The target was an HTH luxR-type domain-containing protein.

Target sequence: MLTIFSHNHFFKKAMRLKINDIKAVRKANLVDLCLTRYSSSSHAQFHFLINSFEMKKNFVCFKVEGNIICLINKRRTAHIASIIARVTDGIPVGEDITLTEREFQYIFIMKFNVLAKDYPELLGISPKAYSNYKRRLIDKFGFNSFHALLALSNYLHAFSLIDKFTPD

Starting minibinder sequence: SPVTPEEIREIRDKGRALRRGVDEIERSGDPRPYADLRRQLDGLIDMANRVVDKDYPFALRAMKIALDIFTRLWRLAERLERQ

Computed backbone of the complex, before any changes:
Amino acid sequence: MLTIFSHNHFFKKAMRLKINDIKAVRKANLVDLCLTRYSSSSHAQFHFLINSFEMKKNFVCFKVEGNIICLINKRRTAHIASIIARVTDGIPVGEDITLTEREFQYIFIMKFNVLAKDYPELLGISPKAYSNYKRRLIDKFGFNSFHALLALSNYLHAFSLIDKFTPD
Amino acid sequence: SPVTPEEIREIRDKGRALRRGVDEIERSGDPRPYADLRRQLDGLIDMANRVVDKDYPFALRAMKIALDIFTRLWRLAERLERQ
Repeated sequence: MLTIFSHNHFFKKAMRLKINDIKAVRKANLVDLCLTRYSSSSHAQFHFLINSFEMKKNFVCFKVEGNIICLINKRRTAHIASIIARVTDGIPVGEDITLTEREFQYIFIMKFNVLAKDYPELLGISPKAYSNYKRRLIDKFGFNSFHALLALSNYLHAFSLIDKFTPD
Repeated sequence: SPVTPEEIREIRDKGRALRRGVDEIERSGDPRPYADLRRQLDGLIDMANRVVDKDYPFALRAMKIALDIFTRLWRLAERLERQ
């Protein structure tokens, strides 16, 4: 079953028109990715995040704890039903990326209103290393801005997808 | 080494103590000058509580920063009282 998360009723209507049979989709969320809070705890294996912010790549997918997260450029939703079907069948739609434990820690911290000056101490790294991590992470997703990364952080926290960031 | 129940309780107790201290400072006058520092403090305490059972050293670093912020709140309160 596919669950659609958005405060925008036009978005929900458009997605429902594009997706004929939501029962065929195994345990998936389709999300209008934004900075707003999410109140649902719906368990899903697949997470399709329609990115409203500037993004240089069409699709970026990664795994966390057996969940598959697919970030989708908002300008590439015309065939969303086909994208969902391909991803749920294990067929690549874009760039698959792997995040390190340190990169997950960075994303974890972002929800908590921590000032940029405090990130190096929290991560246990130098300010120069922190600047390099931030740049590489933004580039890895193809984001142009911090806002998209913050929206991703908020989603991952809301669905308990980032609770196991602890290094070893 | 797994975190002990005592270590978890210590972090949570410290977080509650810091929040009580800021609540007292805010009640003594206008809370608006403290709003940004309070928000930062709350975020660090929330983060430490979320991770203490999984990464105690990280939670300690978060609580150290929270204590530094509380010290800044206290100093700000002393300055405003002198006016």

Every structure described here, and every gain, loss or tie, was computed rather than measured.

The first trial made the edit R50Q, which was predicted to be far better than the starting design. In the binder's second helix, Arg50 had rested against target Phe108 and Phe112 and formed a salt bridge with target Asp163. Gln50 only grazed these residues and target Lys111, and the binder shifted. The lighter contacts did not explain the gain, although a shorter, neutral side chain may have let the helix settle better against the aromatic rings. This variant became the baseline, the best design so far.

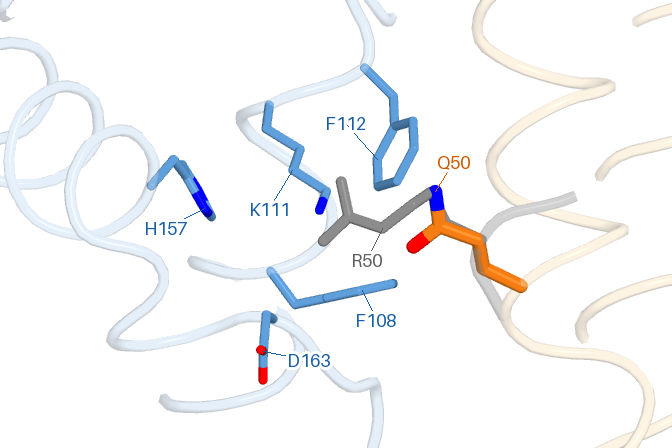
R50Q, with the old side chain in gray, the new one in orange, and target Phe108, Lys111, Phe112, His157 and Asp163 in blue. Only one of the repeated predictions is pictured each time, with dashes for its possible hydrogen bonds; the discussion ignores those that don't recur across predictions.

With D68R, the binder was predicted to hold the target more tightly. Asp68, in the binder's third helix, had lacked a stable partner, whereas Arg68 formed a salt bridge with target Glu121 as the pose shifted again. A long, positive side chain probably suited this acidic part of the target. The edit joined R50Q in the baseline.

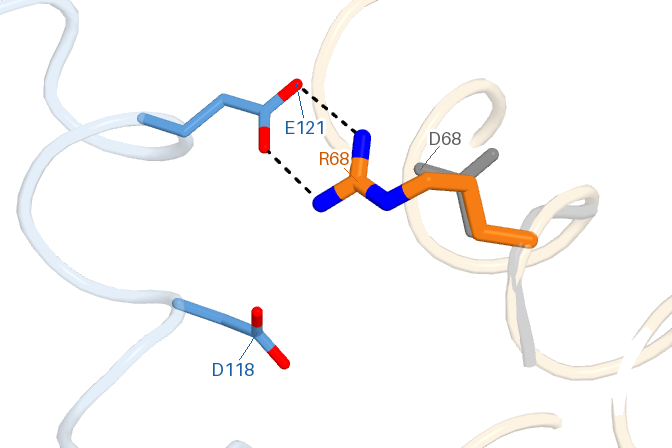
D68R beside target Asp118 and Glu121.

The next edit, R68E, was estimated to diminish binding sharply. The salt bridge disappeared, the pose moved, and binder Glu68 placed a negative charge near target Glu121. Both acidic residues had now fared worse than arginine here, which suggested that the sign of the charge mattered. The baseline kept Arg68.

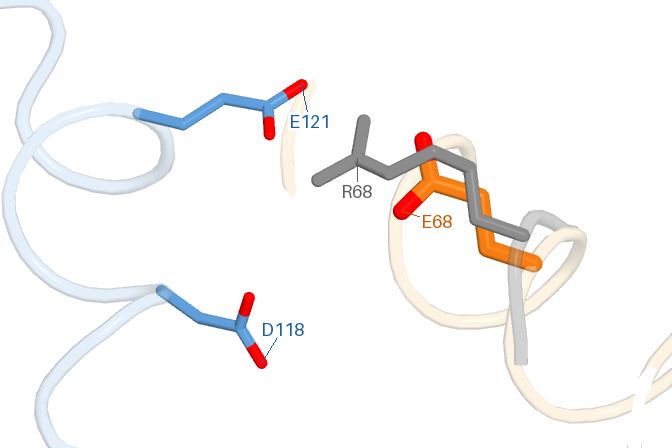
R68E beside target Asp118 and Glu121.

When Q40W, D46F and D55E were made together, predicted engagement of the target fell steeply. Gln40 and Asp46 in the binder's second helix had lain against target Leu115 and Phe112, respectively, and Asp55 in a binder loop against target Phe165. The variant could not be placed reliably on the target, so its contacts were unknown. This trial alone could not apportion the loss, and all three edits were dropped.

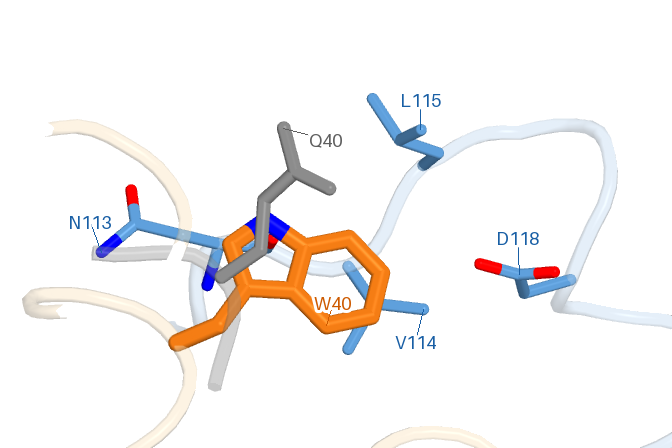
Q40W overlaid on the baseline pose, with target Asn113, Val114, Leu115 and Asp118.

D46F alone, compared with the baseline, was predicted to reduce affinity greatly. Binder Asp46 had contacted target Phe112, and although two phenylalanine rings can pair favorably, no dependable pose emerged. The ring may have been too bulky for the site. The rejected edit was enough to cause a large loss by itself, though that did not show Q40W or D55E to be harmless.

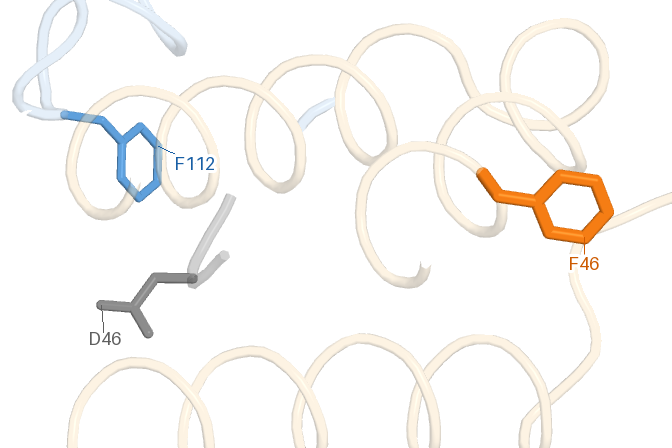
D46F overlaid on the baseline pose, next to target Phe112.

D46P was classed by the predictions as strongly affinity-reducing. Where binder Asp46 had met target Phe112, there was again no trustworthy arrangement to examine. Proline lacks the backbone amide hydrogen used in helical hydrogen bonds, so it may have distorted the second helix. The baseline stood.

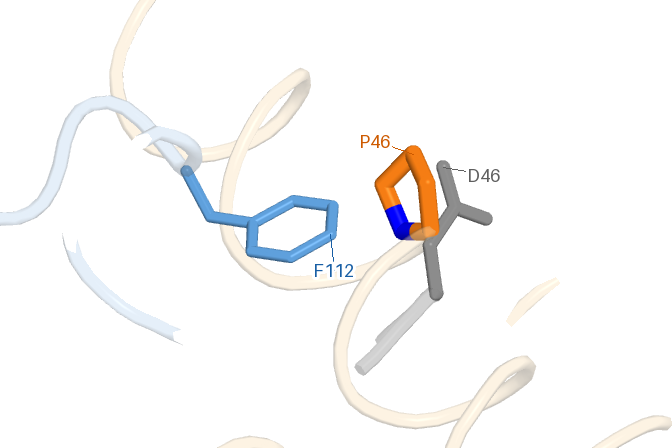
D46P next to target Phe112.

Set against the baseline, G43E was computed to be far worse. Gly43, in the binder's second helix, had just brushed target Phe112 and Asn113, and the variant had no well-defined placement. Glycine allows a helix to approach another surface closely, and glutamate plausibly took up room that this pose needed. The edit was discarded.

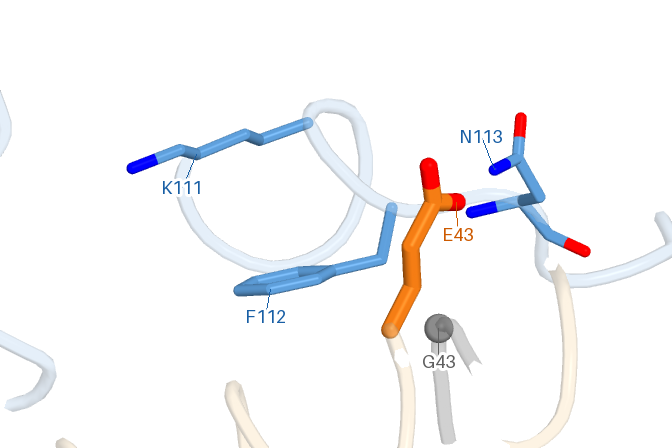
G43E superimposed on the baseline pose, with target Lys111, Phe112 and Asn113.

With I65Y, the binder was expected to bind much less tightly. Ile65, in its third helix, had nestled against target Asp118, Glu121 and Leu122. The variant's position on the target was uncertain, perhaps because the larger, rigid ring did not fit that space. Isoleucine was retained.

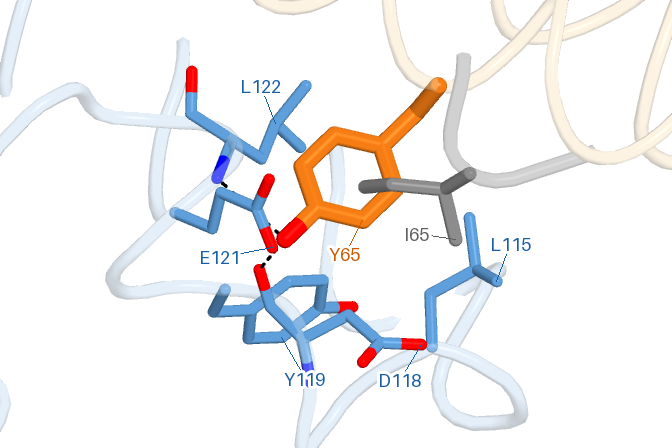
I65Y among target Leu115, Asp118, Tyr119, Glu121 and Leu122.

The combination of D23S, G43E and Q50A was estimated to weaken binding greatly. Position 23, in the binder's first helix, had no lasting target contact before or after. Binder Glu43 formed a salt bridge with target Lys111 and leaned on target Phe112, while Ala50 gave up the Phe112 contact that Gln50 made in the baseline. As the binder shifted, its Leu44 gained target Phe112, but its Gln40 and Asp46 lost their partners, and its Met47 traded target Ile109 for Phe108. The new contacts apparently did not repay the rearrangement, and none of the edits was kept.

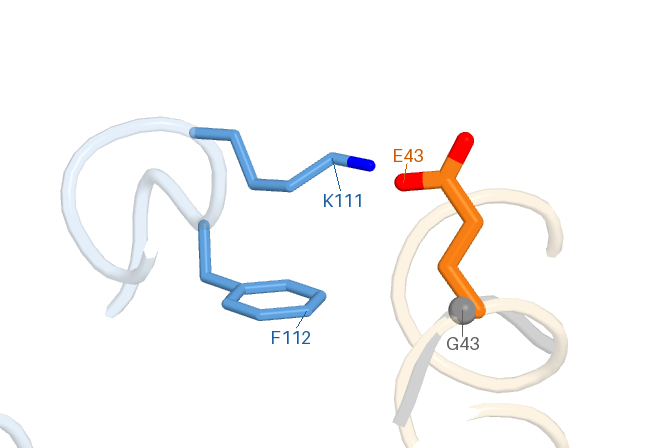
G43E near target Lys111 and Phe112, with the old binder laid onto the new pose.

Modelled engagement of the target by the D46M variant waned sharply, and the edit was set aside. Binder Met46 still lay against target Phe112, as Asp46 had, but binder Asp55 lost its contact with target Phe165. So modest a change did not fully explain the drop. Together with D46F, it suggested that a neighboring aromatic ring was not reason enough to make this position hydrophobic.

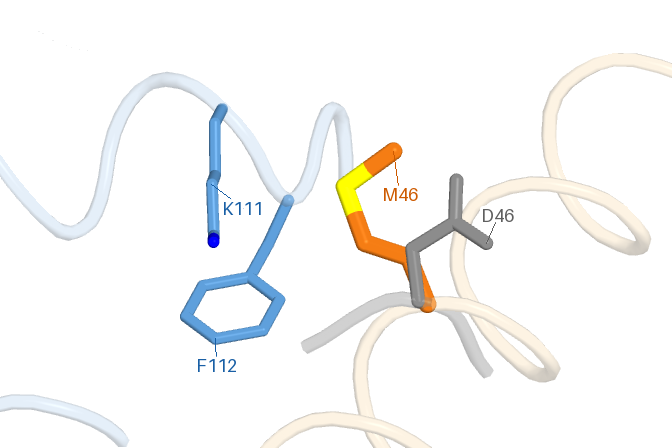
D46M near target Lys111 and Phe112, with the old binder laid onto the new pose.

G43E, D46E and R61K together were predicted to leave affinity about level with the baseline. Arg61, in the binder's third helix, had hydrogen-bonded to the backbone of target Glu121 and Leu122 and lain against Leu122 and Gly124. The variant adopted a different pose, in which none of the three edited residues held a consistent target contact. The tie therefore probably reflected another way of meeting the target, and said little about tolerance for these edits at the original interface. The baseline was unchanged.

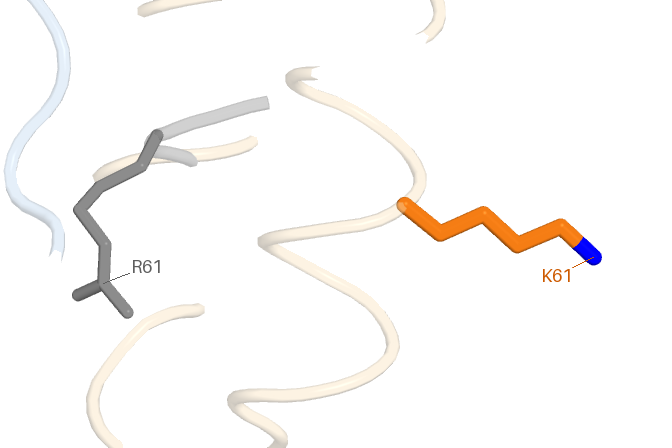
R61K with the old binder laid onto the new pose and no target residue near enough to be drawn.

The predictions marked I65K as heavily affinity-reducing. Binder Lys65 stayed against target Asp118 and formed salt bridges with it and Glu121, but lost the contact that isoleucine had made with target Leu122. Elsewhere, binder Leu44 reached that leucine and binder Gln50 hydrogen-bonded to target Lys111. Charged groups pay a price for leaving water, and the new pairings seemingly could not replace a compact hydrophobic fit. Ile65 stayed.

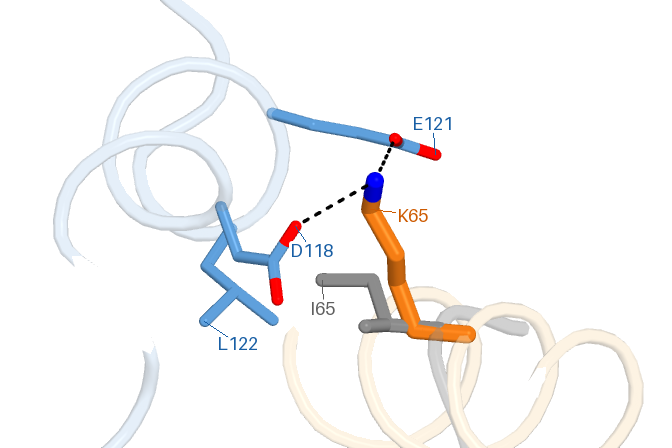
I65K beside target Asp118, Glu121 and Leu122.

A variant carrying G43R, F58V and I65V was computed to be far worse than the baseline. Phe58, in the binder's third helix, had spanned target Ile109, Leu122 and Phe165, and no reliable complex was obtained after the edits. The valines may have left hydrophobic gaps, including one beside target Leu122, while arginine may have crowded the approach to target Phe112 and Asn113. These effects could not be separated, and none of the edits was carried forward.

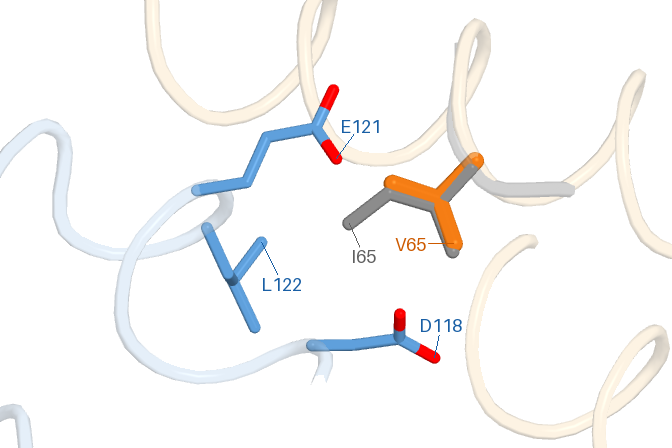
I65V overlaid on the baseline pose, with target Asp118, Glu121 and Leu122.

With Q40G, L44P and V51I, the binder was predicted to hold the target far more loosely. All three lay in its second helix. Gly40 only skimmed target Asn113 and Leu115, where Gln40 had rested on the leucine. Pro44 lost the contact of Leu44 with target Val114 and scarcely reached Asn113, and Ile51 kept target Phe108 but lost Phe165. Glycine and proline also tend to destabilize helices, so thinner contacts and a weaker fold could both have contributed. The set was rejected.

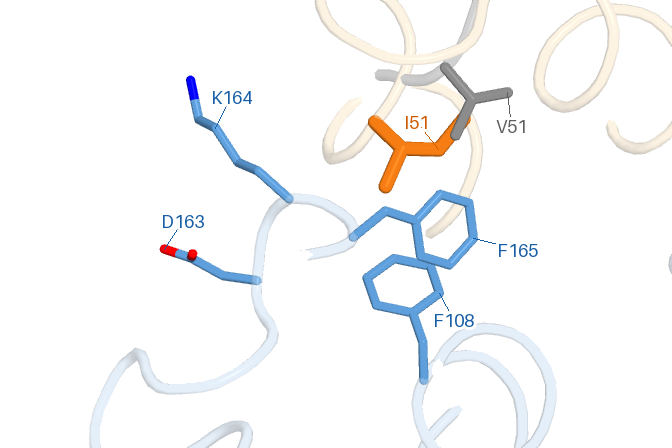
V51I with target Phe108, Asp163, Lys164 and Phe165.

R61W was estimated to diminish binding severely, and it gave no credible pose. Tryptophan is bulky and has only one side-chain hydrogen-bond donor, so it probably could not reproduce the bonds from binder Arg61 to the backbone of target Glu121 and Leu122. The baseline kept arginine.

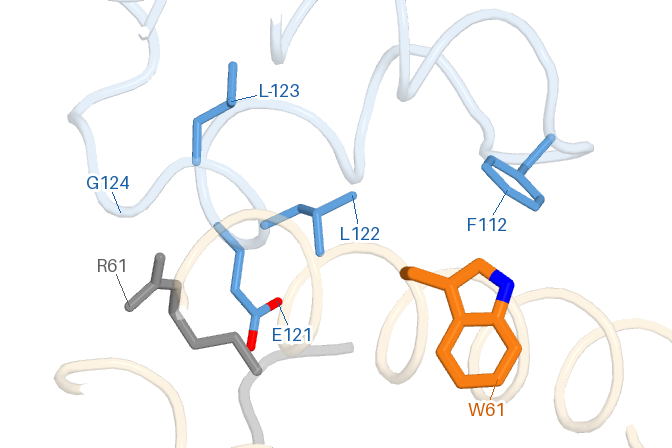
R61W overlaid on the baseline pose, with target Phe112, Glu121, Leu122, Leu123 and Gly124.

When V3I, W74Q and E81A were combined, predicted engagement of the target intensified. Position 3 lay in a binder loop and positions 74 and 81 in its third helix, and none made a persistent target contact before or after. The contacts thus offered no explanation, and no single edit could be credited. All three entered the baseline.

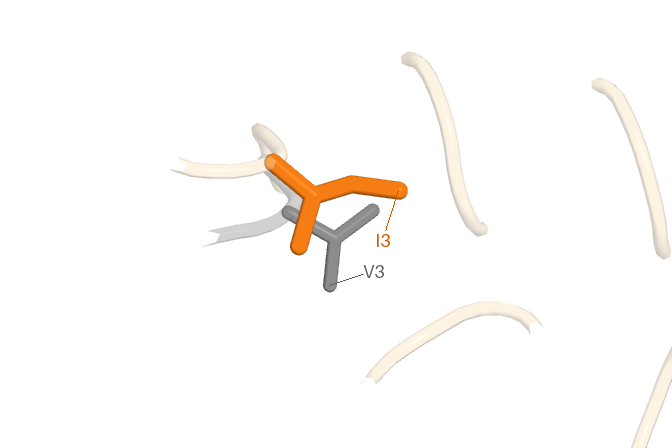
V3I, with no target residue near enough to be drawn.

The best design overall carried V3I, R50Q, D68R, W74Q and E81A. It was predicted to be far better than the start, and its interface was modelled with confidence.

Final minibinder sequence: SPITPEEIREIRDKGRALRRGVDEIERSGDPRPYADLRRQLDGLIDMANQVVDKDYPFALRAMKIALRIFTRLQRLAERLARQ

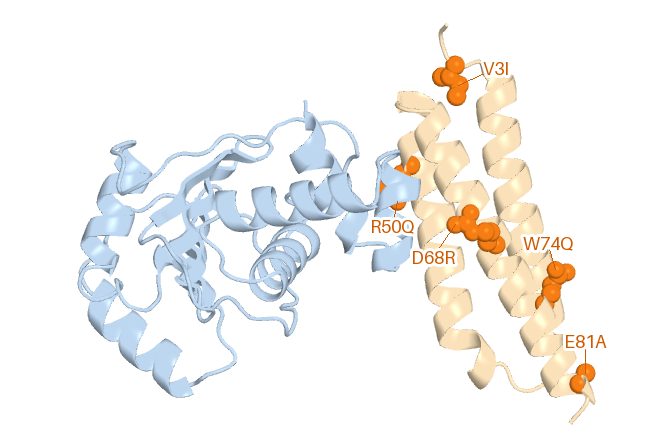
The final complex, with the target in pale blue, the binder in pale orange, and side chains that differ from the start as orange spheres.

The predictions favored a binder whose second and third helices covered the target's hydrophobic surface. Binder Met47 met target Ile109, Phe112 and Leu122, binder Phe58 met Ile109, Leu122 and Phe165, and binder Val51, Lys54 and Asp55 also gathered around Phe165. Position 65 did best with the compact, nonpolar isoleucine against target Leu122. Polar residues bordered these contacts: binder Gln40 on target Leu115, binder Asp46 on target Phe112, and a neutral glutamine at 50 on target Phe108 and Phe112. Arginine was preferred at binder position 61, for hydrogen bonds to the target backbone, and at 68, for salt bridges with target Asp118 and Glu121.

For this pose, the predictions also favored leaving glycine at binder position 43. They argued against an acidic residue at 68, arginine at 50, tyrosine or lysine at 65, tryptophan at 61, large hydrophobic side chains at 46, and proline within the second helix.